Client: What is the target, and where is its site?

Consultant: It is an orphan protein from Gammaproteobacteria, possibly just one domain. The site spans a helix near the C-terminus, the tail beyond it, a short strand and a patch nearer the N-terminus.

Client: The target sequence is: MELYKQEFGQNFDLGFDFKDHPYLIDKSWHNDQCPSFYFKVGEQYYVLWVDYADVEQREEDTPRYVIVEAINEGTSELPEVYAGGGKIVFECEGYTDLKLFLACSQQSHVTH

The starting nanobody is: DVQLVESGGGLVQAGGSLRLSCAASGFTFSDALMYWGRQAPGKGREWVSGIDPDGDSTAYASSVKGRFTISRDNAKNTLYLQMNNLKPEDTALYYCVKTEEIEDEDGDGITYINYWGQGTQVTVSS

Computed backbone of the complex, before any changes:
Amino acid sequence: MELYKQEFGQNFDLGFDFKDHPYLIDKSWHNDQCPSFYFKVGEQYYVLWVDYADVEQREEDTPRYVIVEAINEGTSELPEVYAGGGKIVFECEGYTDLKLFLACSQQSHVTH
Amino acid sequence: DVQLVESGGGLVQAGGSLRLSCAASGFTFSDALMYWGRQAPGKGREWVSGIDPDGDSTAYASSVKGRFTISRDNAKNTLYLQMNNLKPEDTALYYCVKTEEIEDEDGDGITYINYWGQGTQVTVSS
């Protein structure tokens, strides 16, 4: 069972199929407000926060998806990714917008 | 071959506006996910704004939301970025980006390939 479901419930709805985004690493913890996942672009780490679909279940007045800059306080082989105090770089309510942002972040550069 | 040619950059004072254009060829523009990216001197590349193939969905980086507007004209194969209330921190080389979505052969995920233009320089003086 996926970590975010262990920490937040078997029926937690990300609003997307986690298998479509294999570069997201689940770091969810039940003492946080919602599931979280980290990913890397070049040398920069980021954390994606995935809040509840139902606004009434959210603890903060923020969109469902929030991406912040993060720091790896571990090693590249054993990451310890920390998002506290990081700058918000993207936020949105719908998966369509999240998918647009993530598409840019996950590619090799190709110039013609 | 995919070709992306950006234009419309220049020198502008803070608070000013610029409109960037990207002429696209070598692919079916109306089927493509398109983005603007930028790179400031000595920094990594930053995603700025994206738009889906028919222009119905747009997304913006938090740093430009409310000031920049992405649009497309599929009849002219052209992507636009209207930049208002420009700030010195907007100074960068701006790139037009075409994104191609490729499904993994095993069906386990989605791979994205991004094609970048050569860029157009925007310089915002204080």
């Amino acid at each position: 069972m996926e970590l975010y479901k262990q920490e937040f419930g078997q029926n937690f709805d990300l609003g997307f199929d986690f298998k479509d985004h294999p570069y997201l690493i689940d770091k969810s913890w039940h003492n946080d407000q919602c599931p979280s996942f980290y990913f890397k672009v070049g040398e920069q780490y980021y954390v994606l926060w995935v809040d509840y679909a139902d606004v009434e279940q959210r603890e903060e007045d923020t969109p469902r998806y929030v991406i912040v800059e993060a720091i790896n306080e571990g090693t590249s082989e054993l990451p310890e990714v920390y998002a506290g105090g990081g700058k918000i770089v993207f936020e949105c309510e719908g998966y369509t917008d999240l998918k647009l942002f993530l598409a840019c972040s996950q590619q090799s550069h190709v110039t013609h | 071959d995919v070709q992306l040619v950006e234009s419309g950059g220049g020198l502008v004072q803070a608070g000013g506006s610029l409109r960037l254009s990207c002429a696209a060829s070598g692919f079916t523009f109306s089927d493509a996910l398109m983005y603007w990216g930028r790179q400031a001197p000595g920094k990594g590349r930053e995603w700025v704004s994206g738009i889906d193939p028919d222009g119905d969905s747009t997304a913006y980086a938090s740093s430009v939301k409310g000031r920049f507007t992405i649009s497309r004209d599929n009849a002219k194969n052209t992507l636009y970025l209207q930049m208002n209330n420009l700030k010195p921190e907007d100074t960068a080389l701006y790139y037009c980006v075409k994104t191609e979505e490729i499904e993994d052969e095993d069906g386990d995920g989605i791979t994205y390939i991004n094609y970048w233009g050569q860029g157009t320089q925007v310089t915002v003086s204080s």

Consultant: Numbering runs sequentially along each chain, without an antibody scheme, and every change is in the binder. All structures and binding effects here are computed, not measured.

Client: Could L33I+Y112R weaken the interaction?

Consultant: Yes, it likely does. Neither the start nor this variant, altered in CDR1 and CDR3, settles into a reliable pose, so contacts cannot explain it.

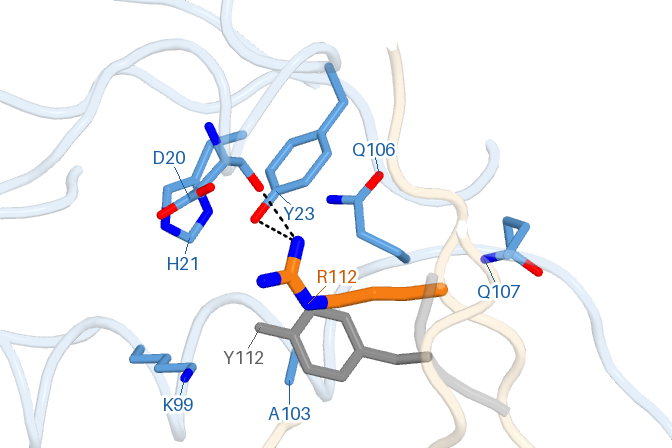
Y112R near target Asp20, Lys99 and Gln106, with the old side chain gray, the new one orange and target residues blue. Only one of the repeated predictions is pictured each time, with dashes for its possible hydrogen bonds; only those that persist from model to model count as bonds in the text.

Client: Does Y35D+G109P weaken binding?

Consultant: Yes, according to the prediction. CDR1 trades a ring for a charge and CDR3 stiffens, but placement remains uncertain. The start stays the incumbent, our best so far.

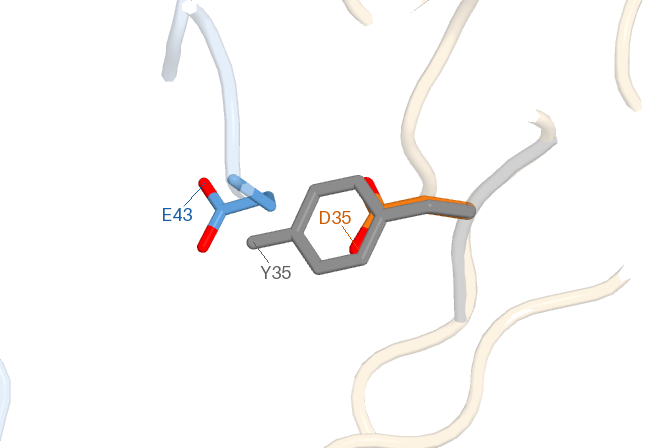
Y35D near target Glu43, with the old binder laid onto the new pose.

Client: Is A59P+N114H harmful or helpful to the complex?

Consultant: Predicted helpful, and a credible pose emerges. In CDR2, Pro59 rests against target Phe90, Asp97 and Leu100, plausibly a good seat for a rigid nonpolar ring. In CDR3, His114 contacts target Cys104, Gln106 and Gln107, hydrogen-bonding to the Gln106 backbone. Both changes carry forward.

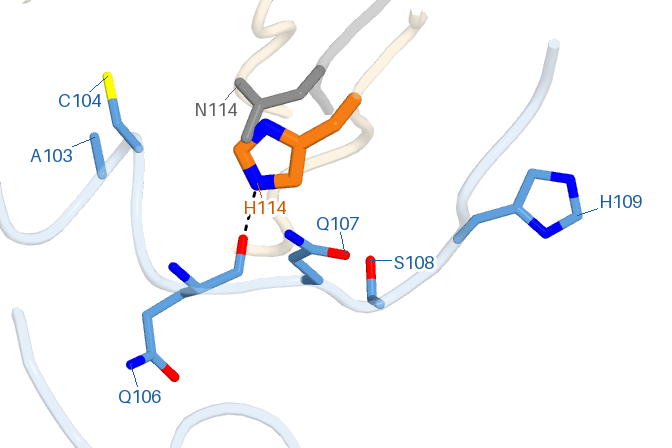
N114H beside target Cys104, Gln106 and Gln107.

Client: Could I51L+D52S+Y112N+H114S weaken the interaction?

Consultant: Yes, that is expected. The two CDR2 positions still only graze target Leu100. In CDR3, Asn112 loses tyrosine's packing against target Ala103 and Gln106, and Ser114 leaves target Cys104. New backbone hydrogen bonds along the tail apparently cannot replace those rings.

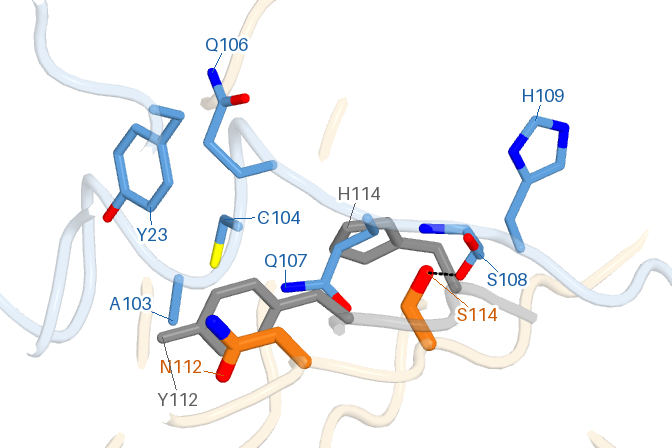
H114S and Y112N near target Ala103, Cys104 and Gln106.

Client: Does P59A+H114F weaken binding?

Consultant: Yes, severely in the prediction. Both recently gained side chains are replaced, and the pose becomes unreliable, leaving the blame undivided.

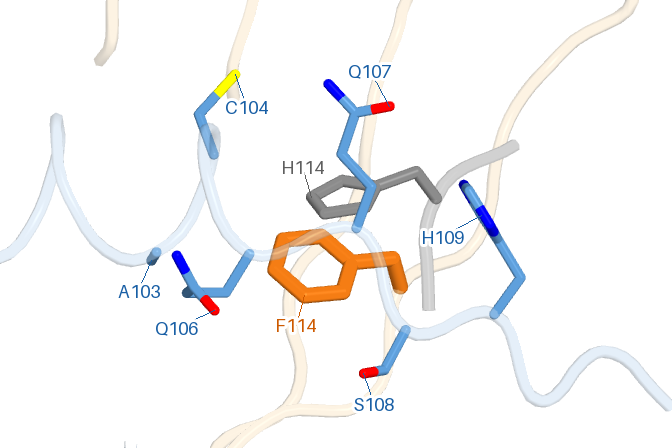
H114F near target Cys104, Gln106 and Gln107.

Client: Is T111I+H114F harmful or helpful?

Consultant: Predicted harmful. Binder position 111 makes no lasting contact either way. Phe114 lies against target Ala103 and Cys104, but its ring cannot form histidine's hydrogen bond, which may matter. Binder Tyr35 also loses its bond to that cysteine's backbone.

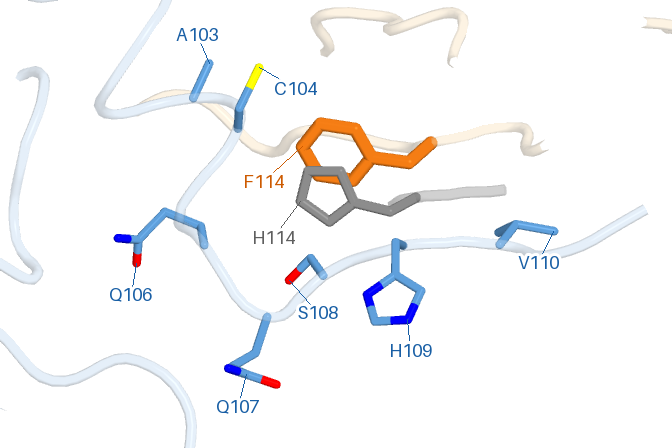
H114F beside target Ala103, Cys104 and Gln106.

Client: Could G50F+Y115F weaken the interaction?

Consultant: Yes, probably by a lot, and no dependable pose remains. Binder Tyr115 has no consistent contact to lose, while Gly50 in CDR2 brushes target Leu100, so a ring there may not fit.

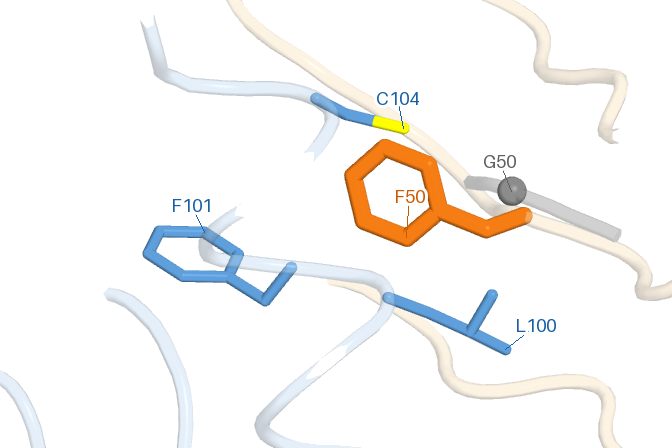
G50F near target Leu100, Phe101 and Cys104.

Client: Does T99P+Y115L weaken binding?

Consultant: Yes, as modelled. In CDR3, Pro99 keeps only one of threonine's faint contacts, with target Cys104, while Leu115 gains packing against target Thr111. These contacts don't explain the decline.

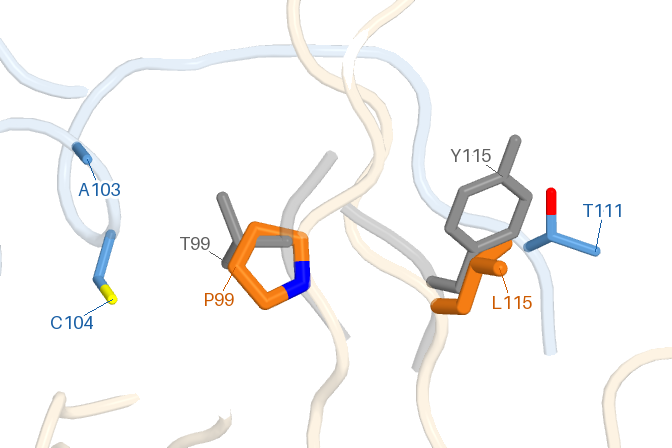
T99P and Y115L near target Ala103, Cys104 and Thr111.

Client: Is A32N+P59A harmful or helpful?

Consultant: Predicted very harmful, with the pose again in doubt. Ala32 in CDR1 has no lasting target contact, so suspicion falls on losing binder Pro59 against target Phe90 and Leu100.

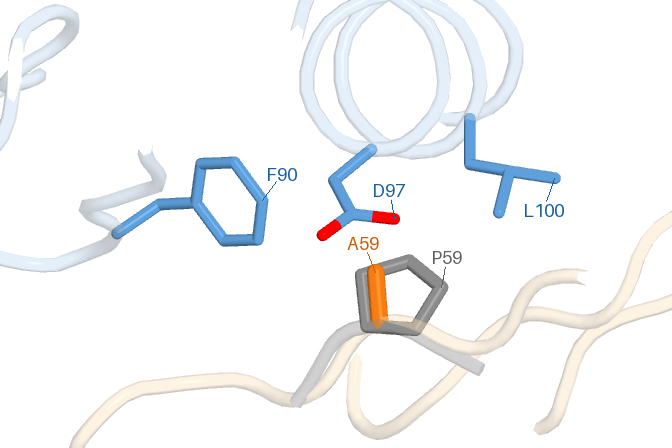
P59A beside target Phe90, Asp97 and Leu100.

Client: Could S57R+Y112K weaken the interaction?

Consultant: Yes, it likely does. In CDR2, Arg57 touches target Thr96 but gives up serine's hydrogen bond to target Asp97, despite the opposite charges. Binder Lys112 keeps a hydrogen bond to target Ser108 but loses tyrosine's packing.

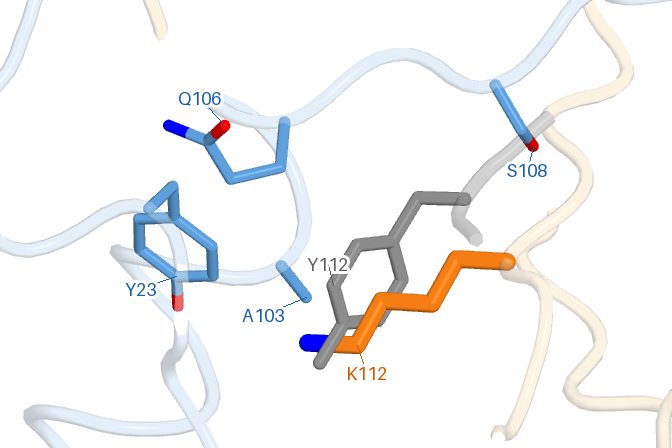
Y112K near target Ala103, Gln106 and Ser108.

Client: Does D52Y+D108S weaken binding?

Consultant: No, it is predicted to strengthen it. Where aspartate only skims target Leu100, binder Tyr52 packs against Leu100 and Thr96 and hydrogen-bonds to the Thr96 backbone. A ring with a polar tip seems to suit this helix. Framework Trp47 also reaches Leu100, while binder position 108 stays peripheral. This becomes the incumbent.

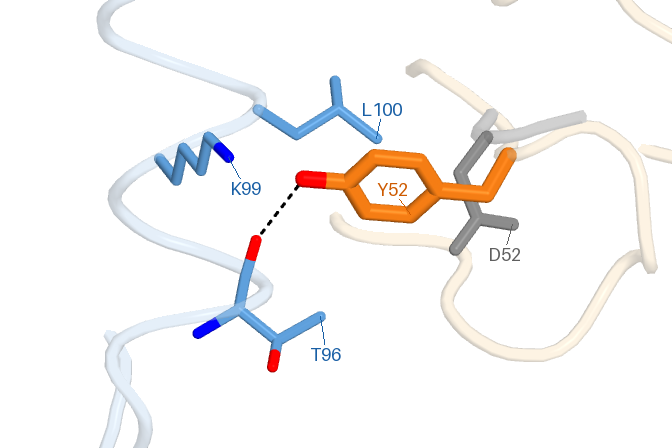
D52Y beside target Thr96, Lys99 and Leu100.

Client: Is Y52S+P59A+S108G+I113E harmful or helpful?

Consultant: Predicted very harmful. Binder Ser52 forfeits tyrosine's grip, Trp47 leaves target Leu100, and Ser57 loses its hydrogen bond. Ala59 keeps proline's neighbours, and Gly108 stays marginal. Gains in CDR3, including Glu113 against target Val110 and a salt bridge from Glu101 to target Lys99, do not compensate.

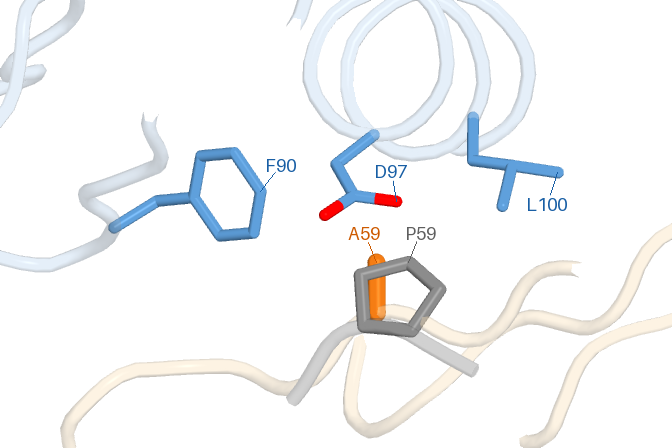
P59A near target Phe90, Asp97 and Leu100.

Client: Could L33D+V97I+I110L+T111L weaken the interaction?

Consultant: Unlikely; it should strengthen it. Binder Ile97, slightly larger than valine, reaches target Cys104. Binder Leu110 turns a faint contact with target Asp20 into packing and a backbone hydrogen bond. Binder Asp33 still touches target Leu100, and Leu111 grazes target Ser108. Binder Tyr112 and His114 gain hydrogen bonds to the target backbone, though Trp47 leaves Leu100. All four changes are kept and share the credit.

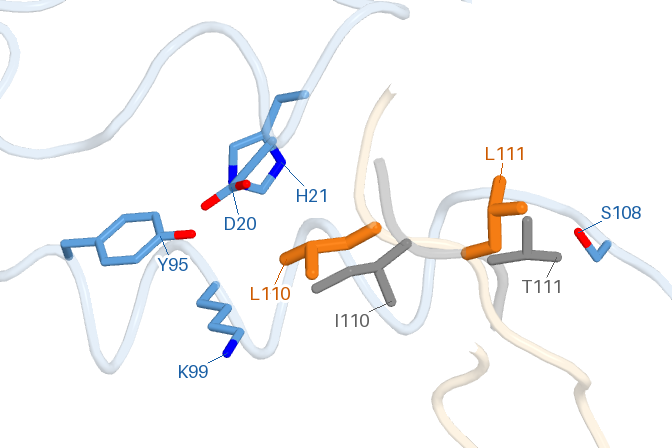
I110L and T111L near target Asp20, Lys99 and Ser108.

Client: Does I97F+G109Y weaken binding?

Consultant: Yes, the predicted loss is large. Binder Phe97 still meets target Cys104, but Tyr109 loses glycine's light contacts around target Asp20, and neighbouring Leu110 lets go of that aspartate. The added bulk may displace CDR3.

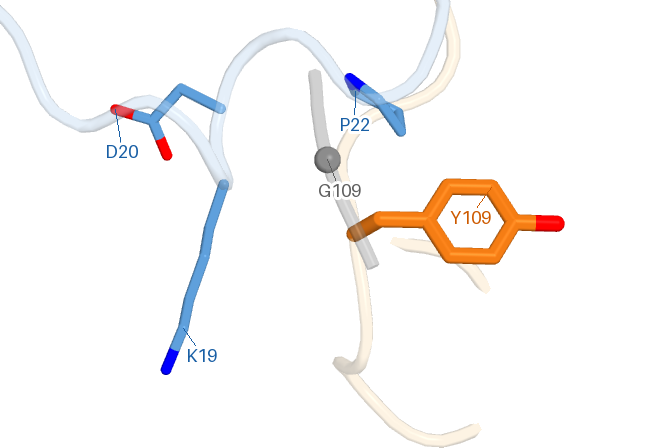
G109Y near target Lys19, Asp20 and Pro22.

Client: Is Y35R+G109R harmful or helpful?

Consultant: Predicted very harmful, leaving no trustworthy pose. Binder Tyr35 covers target Leu100 and Cys104, a nonpolar surface probably ill suited to a charge. Arginine also adds bulk at binder position 109.

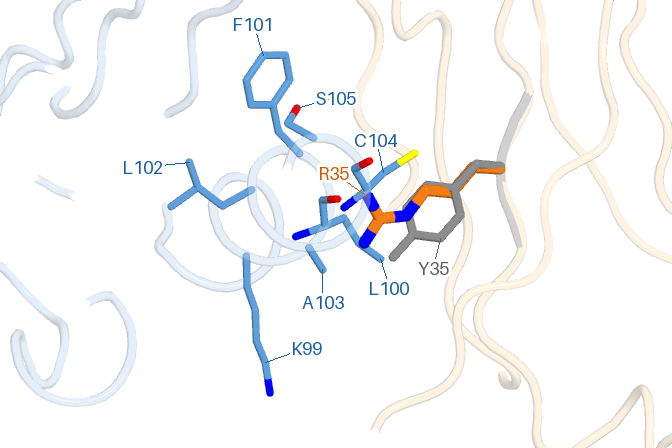
Y35R near target Leu100 and Cys104, with the variant laid onto the earlier design's pose.

Client: Could Y35I+I113N weaken the interaction?

Consultant: Unlikely; it should strengthen it. Binder Ile35 covers the same target Leu100 and Cys104, and its smaller nonpolar side chain may make room for Trp47, which returns to Leu100. Binder Asn113 skims the tail, and Glu101 forms a salt bridge with target Lys99. Although binder Tyr112 and His114 each lose a hydrogen bond, this is the new incumbent.

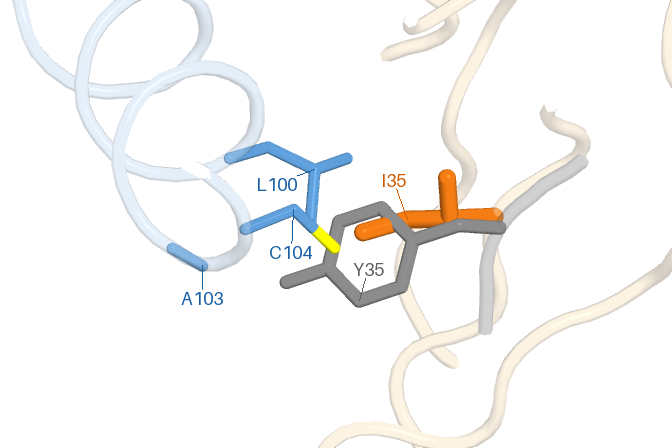
Y35I beside target Leu100, Ala103 and Cys104.

Client: Does S57N+Y115F weaken binding?

Consultant: No, predicted binding looks unaffected. Binder Asn57 preserves serine's hydrogen bond to target Asp97 and adds contact with target Thr96, while Phe115 leans more firmly on target Thr111. The incumbent stays.

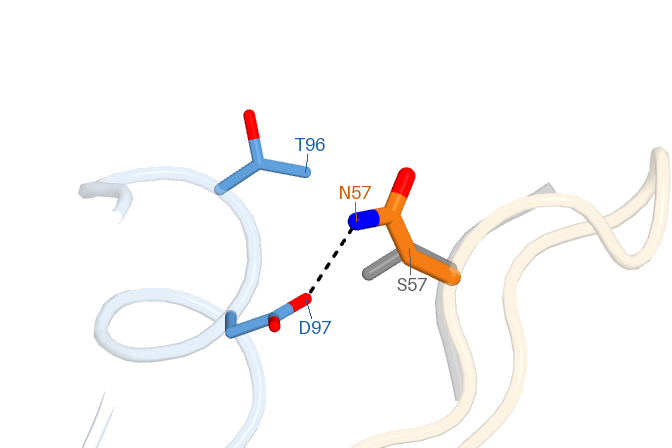
S57N beside target Thr96 and Asp97.

Client: Is G109P+Y115F harmful or helpful?

Consultant: Neither; it is modelled as roughly neutral. Binder Pro109 nestles closer than glycine to target Asp20 and Pro22, suggesting that a compact residue fits here. Binder Phe115 makes no lasting contact. Neither change is kept.

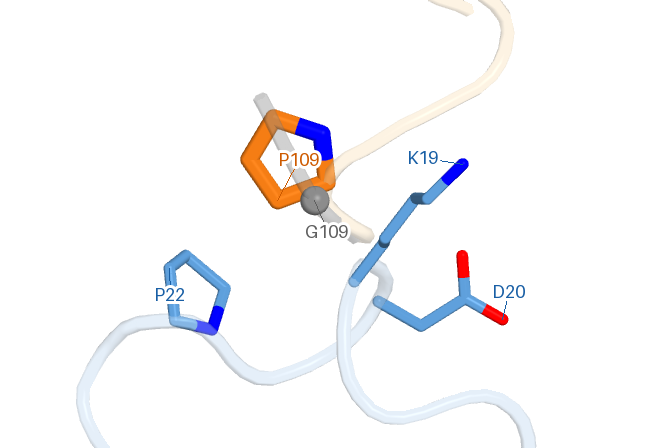
G109P near target Lys19, Asp20 and Pro22.

Client: Which design is best overall?

Consultant: The one carrying L33D+Y35I+D52Y+A59P+V97I+D108S+I110L+T111L+I113N+N114H. It is predicted to bind far better than the start, with a confidently modelled interface.

Its sequence is: DVQLVESGGGLVQAGGSLRLSCAASGFTFSDADMIWGRQAPGKGREWVSGIYPDGDSTPYASSVKGRFTISRDNAKNTLYLQMNNLKPEDTALYYCIKTEEIEDEDGSGLLYNHYWGQGTQVTVSS

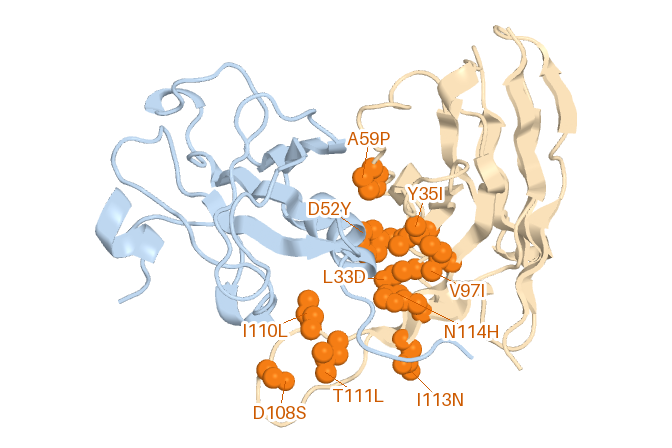
The final complex, with the target pale blue, the binder pale orange and side chains differing from the start as orange spheres.

Client: What does this target want from a binder?

Consultant: The predictions favor nonpolar cover over target Phe90, Leu100, Phe101 and Cys104, supplied by binder Ile35, Trp47, Pro59 and Ile97. Around it, they favor rings that also hydrogen-bond: binder Tyr52 to the target's Thr96 backbone, and His114 to its Ala103 backbone, with binder Tyr112 packing nearby.

At the rim, they favor a small polar residue at binder 57 for target Asp97, and binder Glu101 opposite target Lys99. Binder Ser62 and Leu110 add backbone hydrogen bonds to target Val89 and Asp20, respectively.

They disfavor charge at binder 35, bulk at 50 or 109, and replacing Tyr52, Pro59, Tyr112 or His114. Since every trial combines changes, these preferences remain inferences.